# Reading a minibinder's interface with a tautomerase

The starting design is a 70-residue minibinder, two helices joined by a loop, set against a tautomerase from Pseudomonadota. All structures and outcomes here come from computation, not measurement.

Target sequence: MAGYFAMPRQEIRRDDDDHAPNTLELRNCKVTQSMPYLQLDTTQSFSGEEKAAFSAALADCYARHMQMDRRRISVAIRELGPDGLWRIVDDQPVPANLLMCDIRLGREAARRQALAEAMLAVCQAELGLAVERVNIEFTQHAADEMYHPTLGGFSPDWHPSDDQ

Starting design: PPPTPEERRRDEIRAEIRRLFRAFMDARGYEPYGESLSPEHAAGYAELQERIARLDEELDEVEAEIARLQ

Predicted complex (target, then binder):
């Protein structure tokens, strides 16, 4: 699977594209085409039950806001210890939490803002973390920067979009 | 090892924050993970966040005590 197959498959439409929904069209509409990776870096510690519930709720939250299949979403929780992540508040280092989201480029800023607010609600509802304790960062990737071997490799039908 | 009293208080504060936020969602019929908070639900949100902020201030104090005891 080396290499440079990501574009040709998408550019080579089969002759069934014009007469009925085909598997590629349904995959493209449904997928929008990523394997988002959501990572909580935290100086807190949580039970396994709390982490499982948080992970399920966060994946569900992301899937609803981004209109995709939650089964494509990975959630990682990195418990870094009480001195593993710092932020400067009022000129003092304080322990912090960061929710890092590797996502597909092409979602509008308003949609990403709504998602961020909902993810903060998930942090409060599932982990008891106040909103001021969690910052959120989005890292956005082009179609040829996210690869899923059982879902067609790279994301076909990438468009630089849609106004960034 | 079993949690210290300070670690237990930390966990209790986080559980209370969870409870308060979930109670707000239930009382408002707000679907917690699918939509932004609507304008008609916003009236109580600031009050909820103030209560959570007070608990979070206590959490800061508890965390400082845990650090001193280590």
């Amino acid at each position: 699977m080396a290499g440079y197959f990501a574009m040709p498959r998408q550019e080579i439409r089969r002759d069934d594209d014009d007469h009925a929904p085909n598997t590629l069209e349904l995959r493209n509409c449904k997928v929008t085409q990523s394997m988002p990776y959501l990572q909580l870096d935290t100086t807190q510690s949580f039970s396994g039950e709390e982490k499982a519930a948080f992970s399920a709720a966060l994946a569900d939250c992301y899937a609803r806001h981004m209109q995709m299949d939650r089964r494509r979403i990975s959630v990682a929780i990195r418990e870094l210890g009480p001195d593993g992540l710092w932020r400067i508040v009022d000129d003092q280092p304080v322990p912090a939490n960061l929710l890092m989201c590797d996502i597909r480029l092409g979602r509008e800023a308003a949609r990403r803002q709504a998602l961020a607010e909902a993810m903060l609600a998930v942090c409060q509802a599932e982990l008891g973390l106040a909103v001021e304790r969690v910052n959120i960062e989005f890292t956005q990737h082009a179609a040829d920067e996210m690869y899923h071997p059982t879902l067609g490799g790279f994301s076909p039908d990438w468009h630089p979009s849609d106004d960034q | 090892p079993p949690p210290t009293p300070e670690e237990r208080r930390r966990d209790e504060i986080r559980a209370e924050i969870r409870r308060l936020f979930r109670a707000f969602m239930d009382a408002r019929g707000y679907e917690p993970y699918g939509e932004s908070l609507s304008p008609e639900h916003a009236a109580g949100y600031a009050e909820l966040q103030e209560r959570i902020a007070r608990l979070d201030e206590e959490l800061d104090e508890v965390e400082a005590e845990i650090a001193r005891l280590q």

The binder's first helix lays I17, R18, F21 and R22 across the end of a target helix, from A121 to G128, while R14 reaches the target's Q44–F46 loop. From the binder's own loop, Y33 nestles against target A57, C61 and V122 and hydrogen-bonds to E126. The second helix gathers the acidic D56, D60 and E63 around the target's R133.

Each candidate is compared with the baseline, the best design up to that point. Mutations always refer to the binder.

## 1. D60→Y

Next to the starting design, the D60→Y candidate is predicted to bind far better. The aspartate, on the second helix, forms a salt bridge with target R133. Tyrosine instead rests against that arginine and target P95, while binder L59 loses its contact with R133 and binder E63 its salt bridge.

Arginine offers a flat face and a hydrocarbon stem as well as a charge, so a ring may serve better than another acid in this cluster. Y60 joins the baseline.

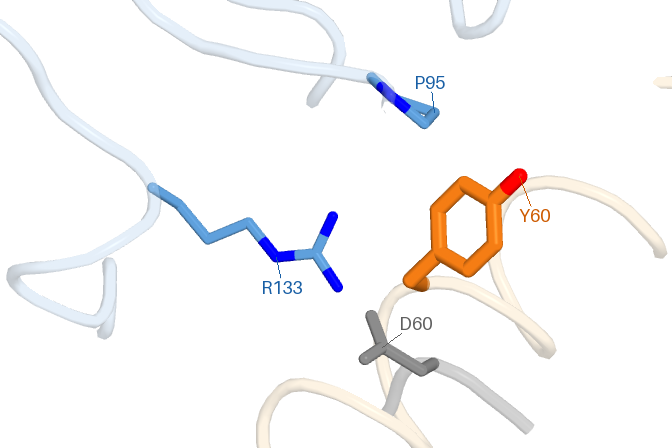
D60→Y beside target P95 and R133, with the old side chain in gray, the new one in orange and target residues in blue. The close-ups each come from a single predicted structure, whose polar contacts are dashed; the text follows the consensus of the predictions, so the two can differ.

## 2. R22→D

The R22→D candidate's affinity is estimated to be far below the baseline's. From the first helix, R22 hydrogen-bonds to the backbone of target A125 and pairs with E126. The candidate has no reliable bound structure, but an acid facing that glutamate would plausibly be repelled. R22 stays.

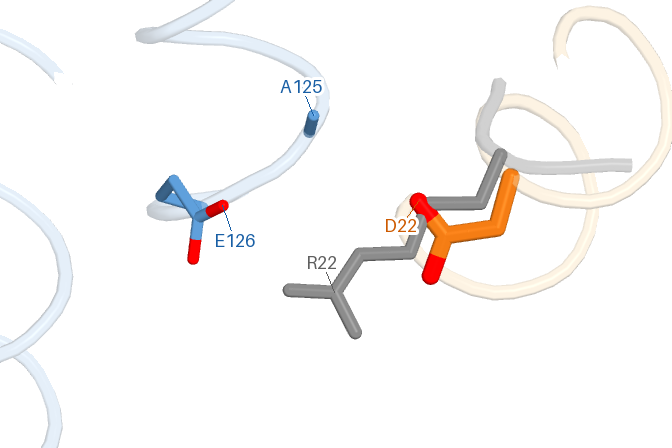
R22→D laid onto the earlier design's pose, near target A125 and E126.

## 3. Y30→L

Y30→L improves predicted binding relative to the baseline. The loop tyrosine only grazes target A118 and A121, and leucine makes no lasting contact. Elsewhere, binder E63 regains its salt bridge with target R133, and binder Y60 leaves target P95.

The local contacts don't explain the gain, which may be indirect. L30 is carried forward with Y60.

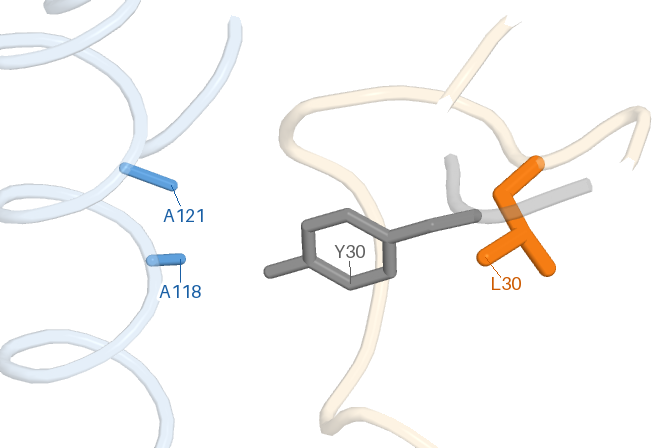
Y30→L with target A118 and A121.

## 4. R22→F

With R22→F, modelled binding holds about steady. Phenylalanine gives up the arginine's hydrogen bond and salt bridge and simply leans on target A125. Its neighbors adjust: binder R18 switches its salt bridge from target E50 to E126, and binder R14 picks up E50.

That handover may compensate for the missing charge. The baseline keeps R22.

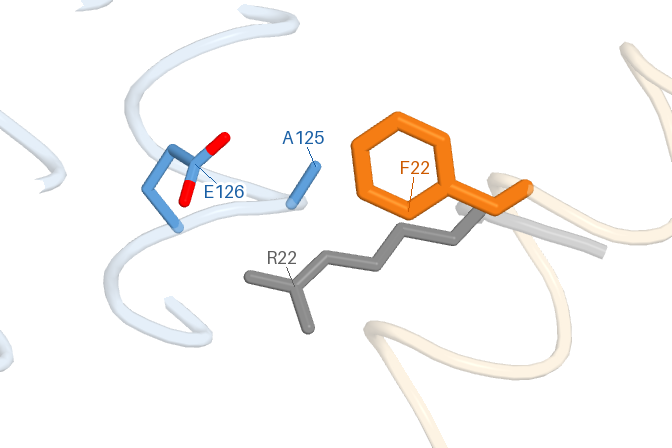
R22→F beside target A125 and E126.

## 5. R18→Y and Y60→D

The candidate combining R18→Y and Y60→D is expected to bind far worse than the baseline. It removes both the arginine that pairs with target E50 and the ring that covers target R133, and its placement becomes uncertain. Undoing Y60 probably hurts in itself, so the cost of Y18 can't be separated out. Neither mutation is kept.

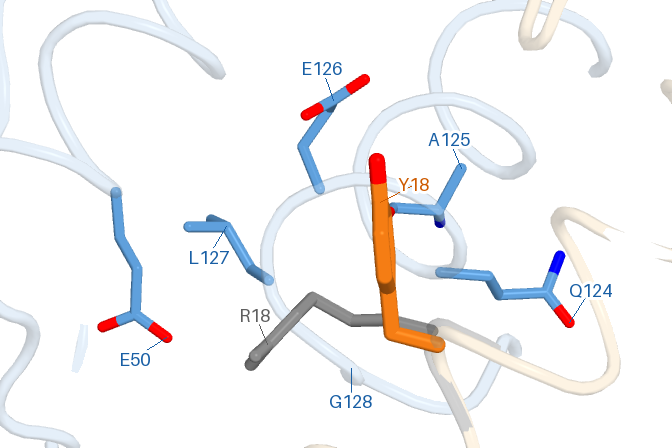
R18→Y superimposed on the earlier pose, with target E50 and Q124 through G128.

## 6. P32→V

Estimated affinity for P32→V falls far below the baseline's. The loop proline just brushes target A121, whereas valine sits against both A121 and A125, so the contacts alone don't account for the drop. Proline restricts the backbone and may hold the binder's loop in a shape that presents Y33 well. P32 stays.

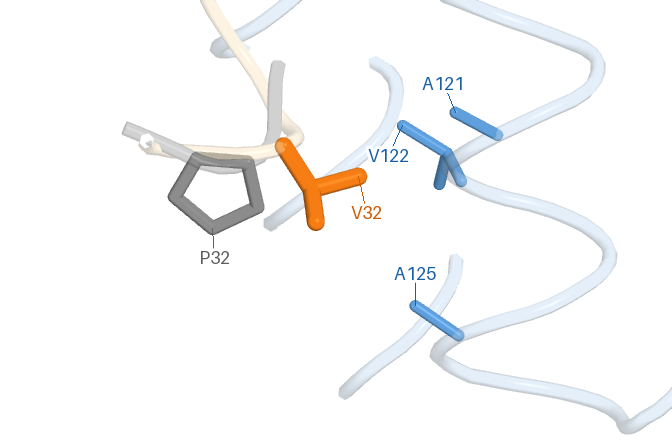
P32→V with target A121, V122 and A125.

## 7. D56→Q and Y60→D

Together, D56→Q and Y60→D sharply reduce predicted binding. On the second helix, Q56 still touches target A130 and R133 but lacks the aspartate's salt bridge. The restored binder D60 pairs with target R133, binder E63 stops doing so, and the binder shifts.

Losing the tyrosine could explain much of this, leaving glutamine's own effect unknown. The baseline is unchanged.

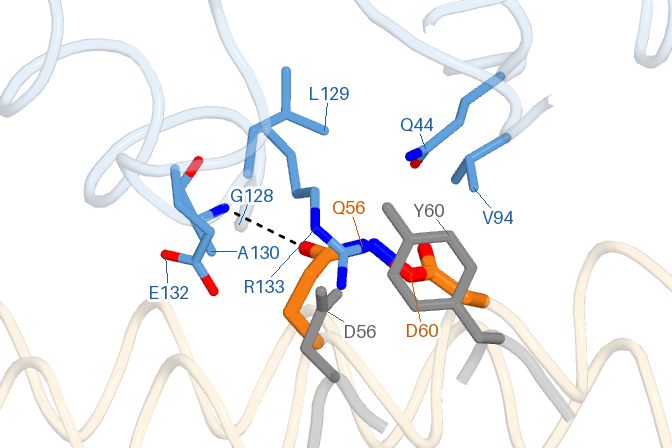
D56→Q and Y60→D among target residues including A130, E132 and R133.

## 8. R22→K

Compared with the baseline, R22→K is modelled to bind worse. Lysine keeps the salt bridge to target E126 and touches A125, but loses the hydrogen bond to that residue's backbone. Binder Y33 also loses a backbone hydrogen bond to target H65.

Since uncharged phenylalanine holds steady here, positive charge seems neither necessary nor sufficient. Lysine is set aside.

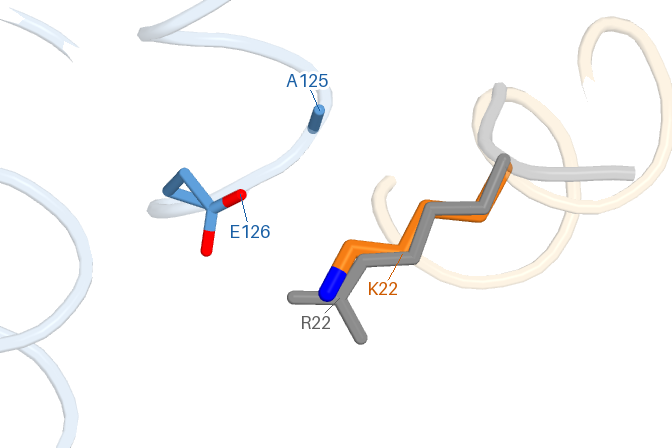
R22→K next to target A125 and E126.

## 9. E63→D

The computed affinity of E63→D is lower than the baseline's. Glutamate reaches from the second helix to pair with target R133, while aspartate, one carbon shorter, only skims target Q44. The lost reach probably matters in this pose, despite new contacts from binder R14 to target G128 and binder Y60 to target V94. E63 stays.

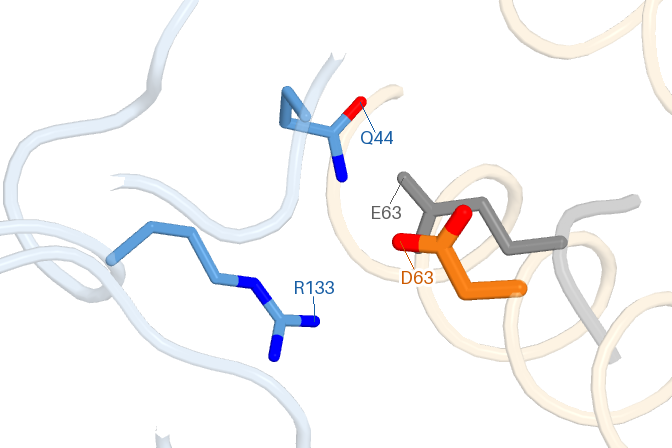
E63→D with target Q44 and R133.

## 10. R14→L and R18→L

Pairing R14→L with R18→L greatly weakens predicted binding. In the baseline, R14 hydrogen-bonds to the backbone of target S45, and R18 pairs with target E50 while lying along A125 through L127.

Leucine can make neither polar interaction, which may be why no dependable pose emerges. The two effects can't be disentangled, and both arginines remain.

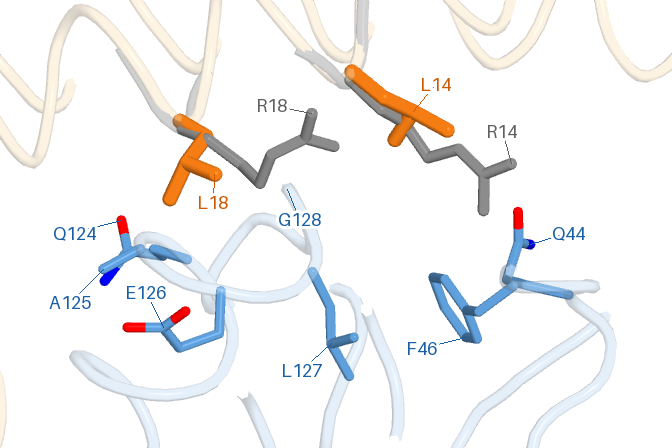
R14→L and R18→L laid onto the earlier pose, with target Q44, F46 and Q124 through G128.

## 11. Y33→L

With Y33→L, modelled binding deteriorates steeply. The baseline's tyrosine spans target A57, C61, A121, V122 and A125 and hydrogen-bonds to E126. Leucine retains only the C61 contact and a backbone hydrogen bond to target H65. The binder shifts, and its E63 loses the salt bridge to target R133.

Leucine appears too small for this patch and has no polar tip. Y33 stays.

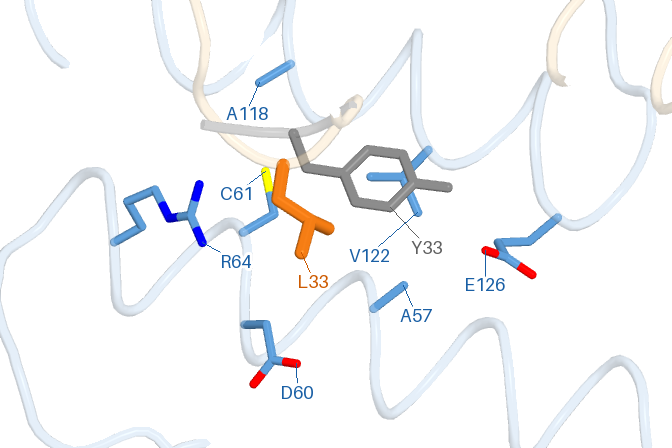
Y33→L among target residues including A57, C61, V122 and E126.

## 12. R22→V and Y33→Q

The candidate with R22→V and Y33→Q is predicted to bind far worse than the baseline. Both original side chains engage target A125 and E126, and without them the binder can't be placed reliably. Flexible, polar glutamine seems a poor substitute for a ring on a mostly nonpolar patch, though valine may contribute too. Neither is carried forward.

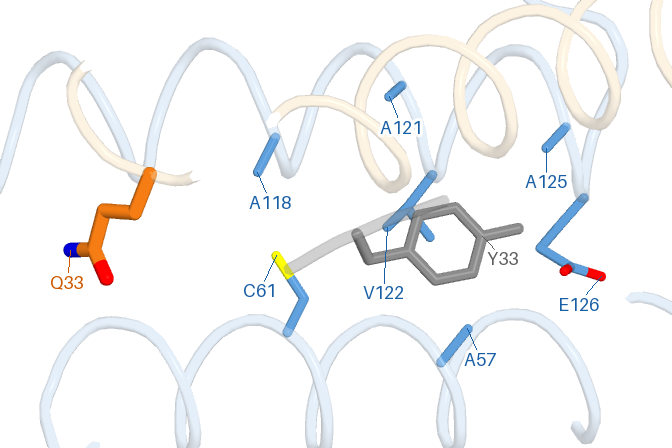
Y33→Q superimposed on the earlier pose, near target residues including C61, V122 and E126.

## 13. R22→F and D56→N

Estimated affinity with R22→F and D56→N is far higher than the baseline's. F22 only lightly touches target A125 and E126. D56 pairs with target R133 but also sits near the negative E132, whereas neutral N56 hydrogen-bonds to the backbone of target G128 and stays against A130. The binder shifts, and its R14 takes over from R18 at target E50.

R22→F alone makes little difference on this same baseline, which points to N56, at least in the company of F22. Relief from repulsion and the new hydrogen bond plausibly outweigh the lost salt bridge. Both mutations enter the baseline.

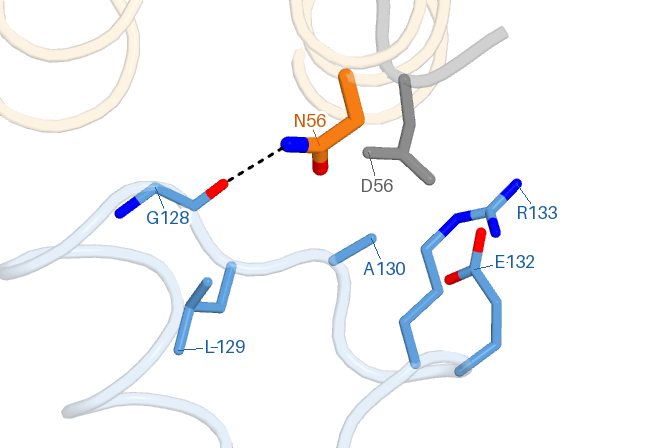
D56→N with target G128, L129, A130, E132 and R133.

## 14. R18→Y

R18→Y, this time alone, sharply reduces predicted binding. In the new baseline, R18 lies against target A125 and forms a salt bridge with E126. The candidate yields no trustworthy pose, but the lost charge and the bulk of a rigid ring are both plausible causes. R18 stays.

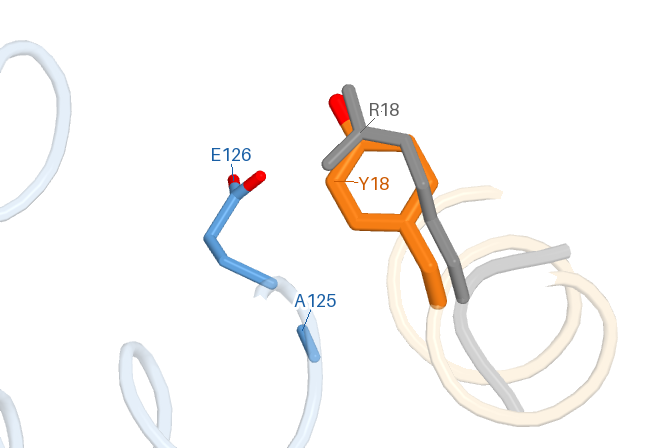
R18→Y laid onto the earlier pose, beside target A125 and E126.

## 15. R18→N

With R18→N, computed binding declines from the baseline. Asparagine hydrogen-bonds to the backbone of target A125 but can't replace the salt bridge to E126. Binder N56 trades its hydrogen bond to target G128 for one to Q124, and binder F21 leaves target A121.

The loss is milder than with tyrosine, suggesting that a small polar group is easier to accommodate. Arginine is retained.

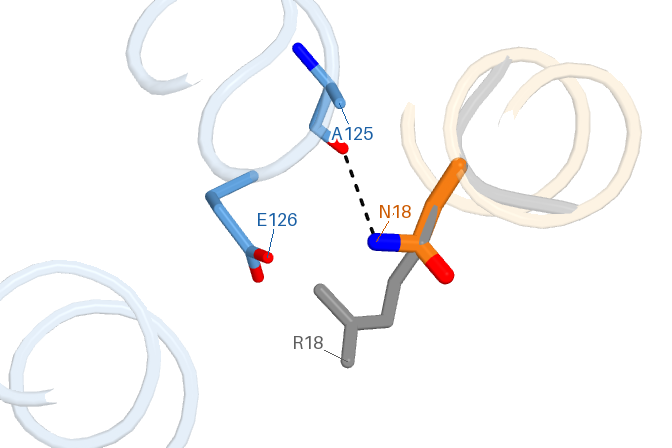
R18→N near target A125 and E126, with the old binder laid onto the new pose.

## 16. F21→I and E63→Q

Next to the baseline, the candidate with F21→I and E63→Q is expected to bind far worse. On the first helix, F21 covers target A121 and A125, while isoleucine touches Q124 and A125. Binder Q63 stays against target Q44 and adds a hydrogen bond to it. In the binder's loop, E31 loses its salt bridge to target R64, and G34 its hydrogen bond to target H65.

Removing the ring may unsettle that loop, but neither mutation is tested alone. Both are dropped.

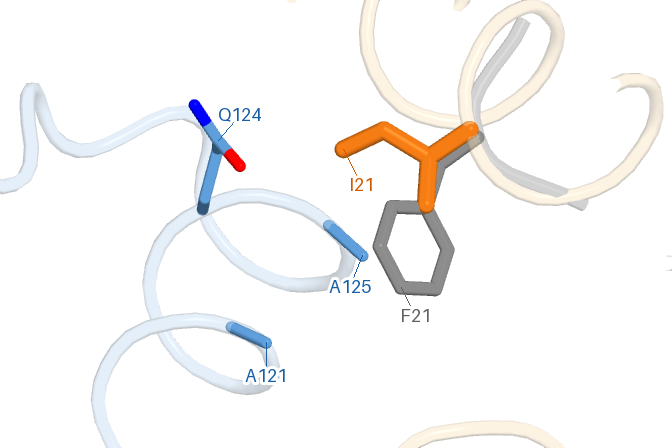
F21→I with target A121, Q124 and A125.

## 17. Y33→F

The affinity of Y33→F is estimated to be lower than the baseline's. The ring still rests on target C61, A121, V122 and A125, but without a hydroxyl it can't hydrogen-bond to E126. Binder F33 gains backbone hydrogen bonds to target R64 and H65, while binder G34 loses its own to H65.

The drop is smaller than leucine's on the earlier baseline, suggesting that ring and hydroxyl both contribute. Y33 stays.

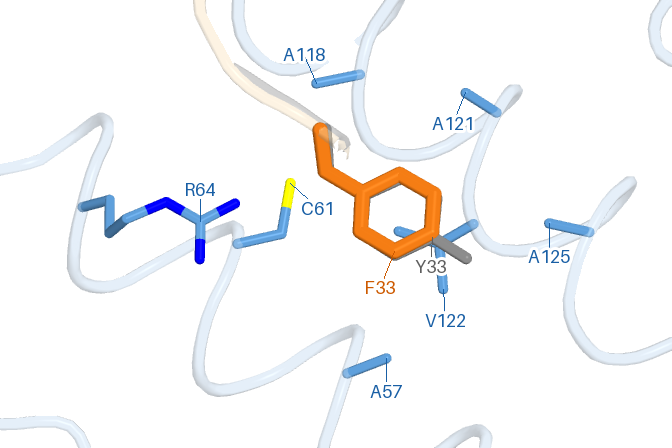
Y33→F among target residues including C61, R64, A121, V122 and A125.

## 18. A67→I

A67→I reduces modelled binding. Near the end of the second helix, either side chain touches target P82, so the extra bulk finds no new partner. Meanwhile, binder F21 loses contact with target A121, and binder N56 its hydrogen bond to target G128. Isoleucine may nudge the helix away from its best fit. Alanine is kept.

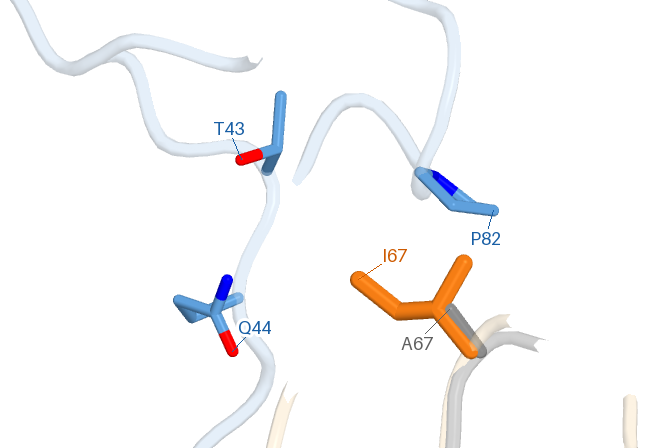
A67→I with target T43, Q44 and P82.

## 19. Y33→M

With Y33→M, predicted binding falls off steeply, and no convincing bound arrangement emerges. Methionine is hydrophobic, but it has neither the flat ring that covers target C61 and V122 nor the hydroxyl that reaches target E126. As with leucine, greasiness alone seems insufficient. The baseline stands.

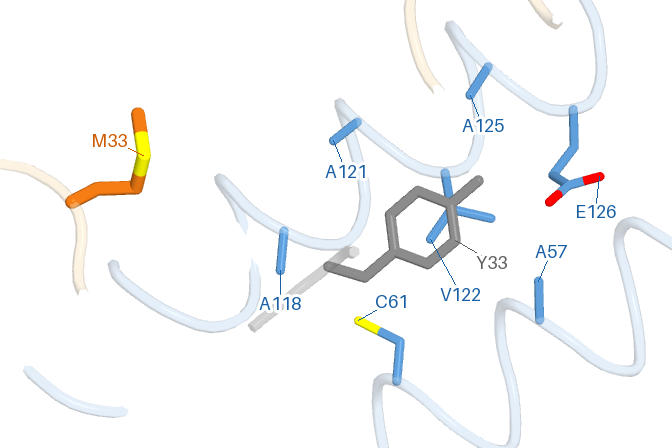
Y33→M superimposed on the earlier pose, near target residues including C61, V122 and E126.

## What this target wants from a binder

The best-ranked design is candidate 13, carrying R22→F, Y30→L, D56→N and D60→Y. Its interface is modelled with confidence, and it is predicted to bind far better than the start.

Final design: PPPTPEERRRDEIRAEIRRLFFAFMDARGLEPYGESLSPEHAAGYAELQERIARLNEELYEVEAEIARLQ

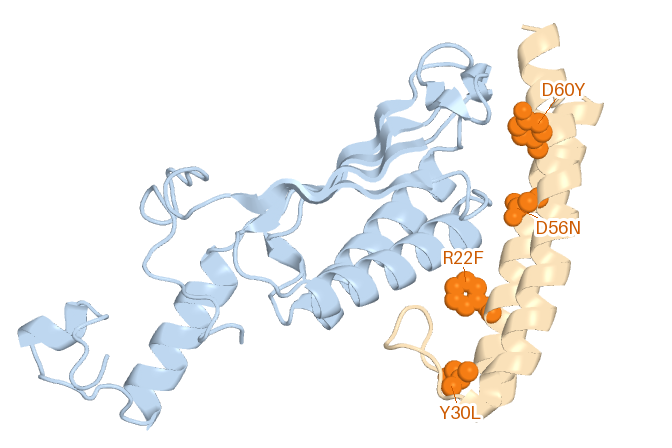
The final complex, with the target in pale blue, the binder in pale orange and side chains that differ from the start as orange spheres.

In the binder's loop, the predictions favor tyrosine at 33, with its ring on the target's C61 and V122 patch and its hydroxyl at E126. They also favor proline at 32 and leucine over tyrosine at 30, though neither makes much contact.

On the first helix, they favor arginine at 18, within reach of target E50 or E126. Binder R14 and F21 look worth keeping, although that evidence comes from paired mutations. Position 22 accepts arginine or phenylalanine, fares worse with lysine and much worse with aspartate.

On the second helix, the predictions favor fewer acids around target E132 and R133: a tyrosine at 60 to lie against the arginine, and a neutral asparagine at 56 to hydrogen-bond to the target backbone. They argue against shortening binder E63 or enlarging A67 to isoleucine, and strongly against placing an acid at 22 or giving up the ring at 33.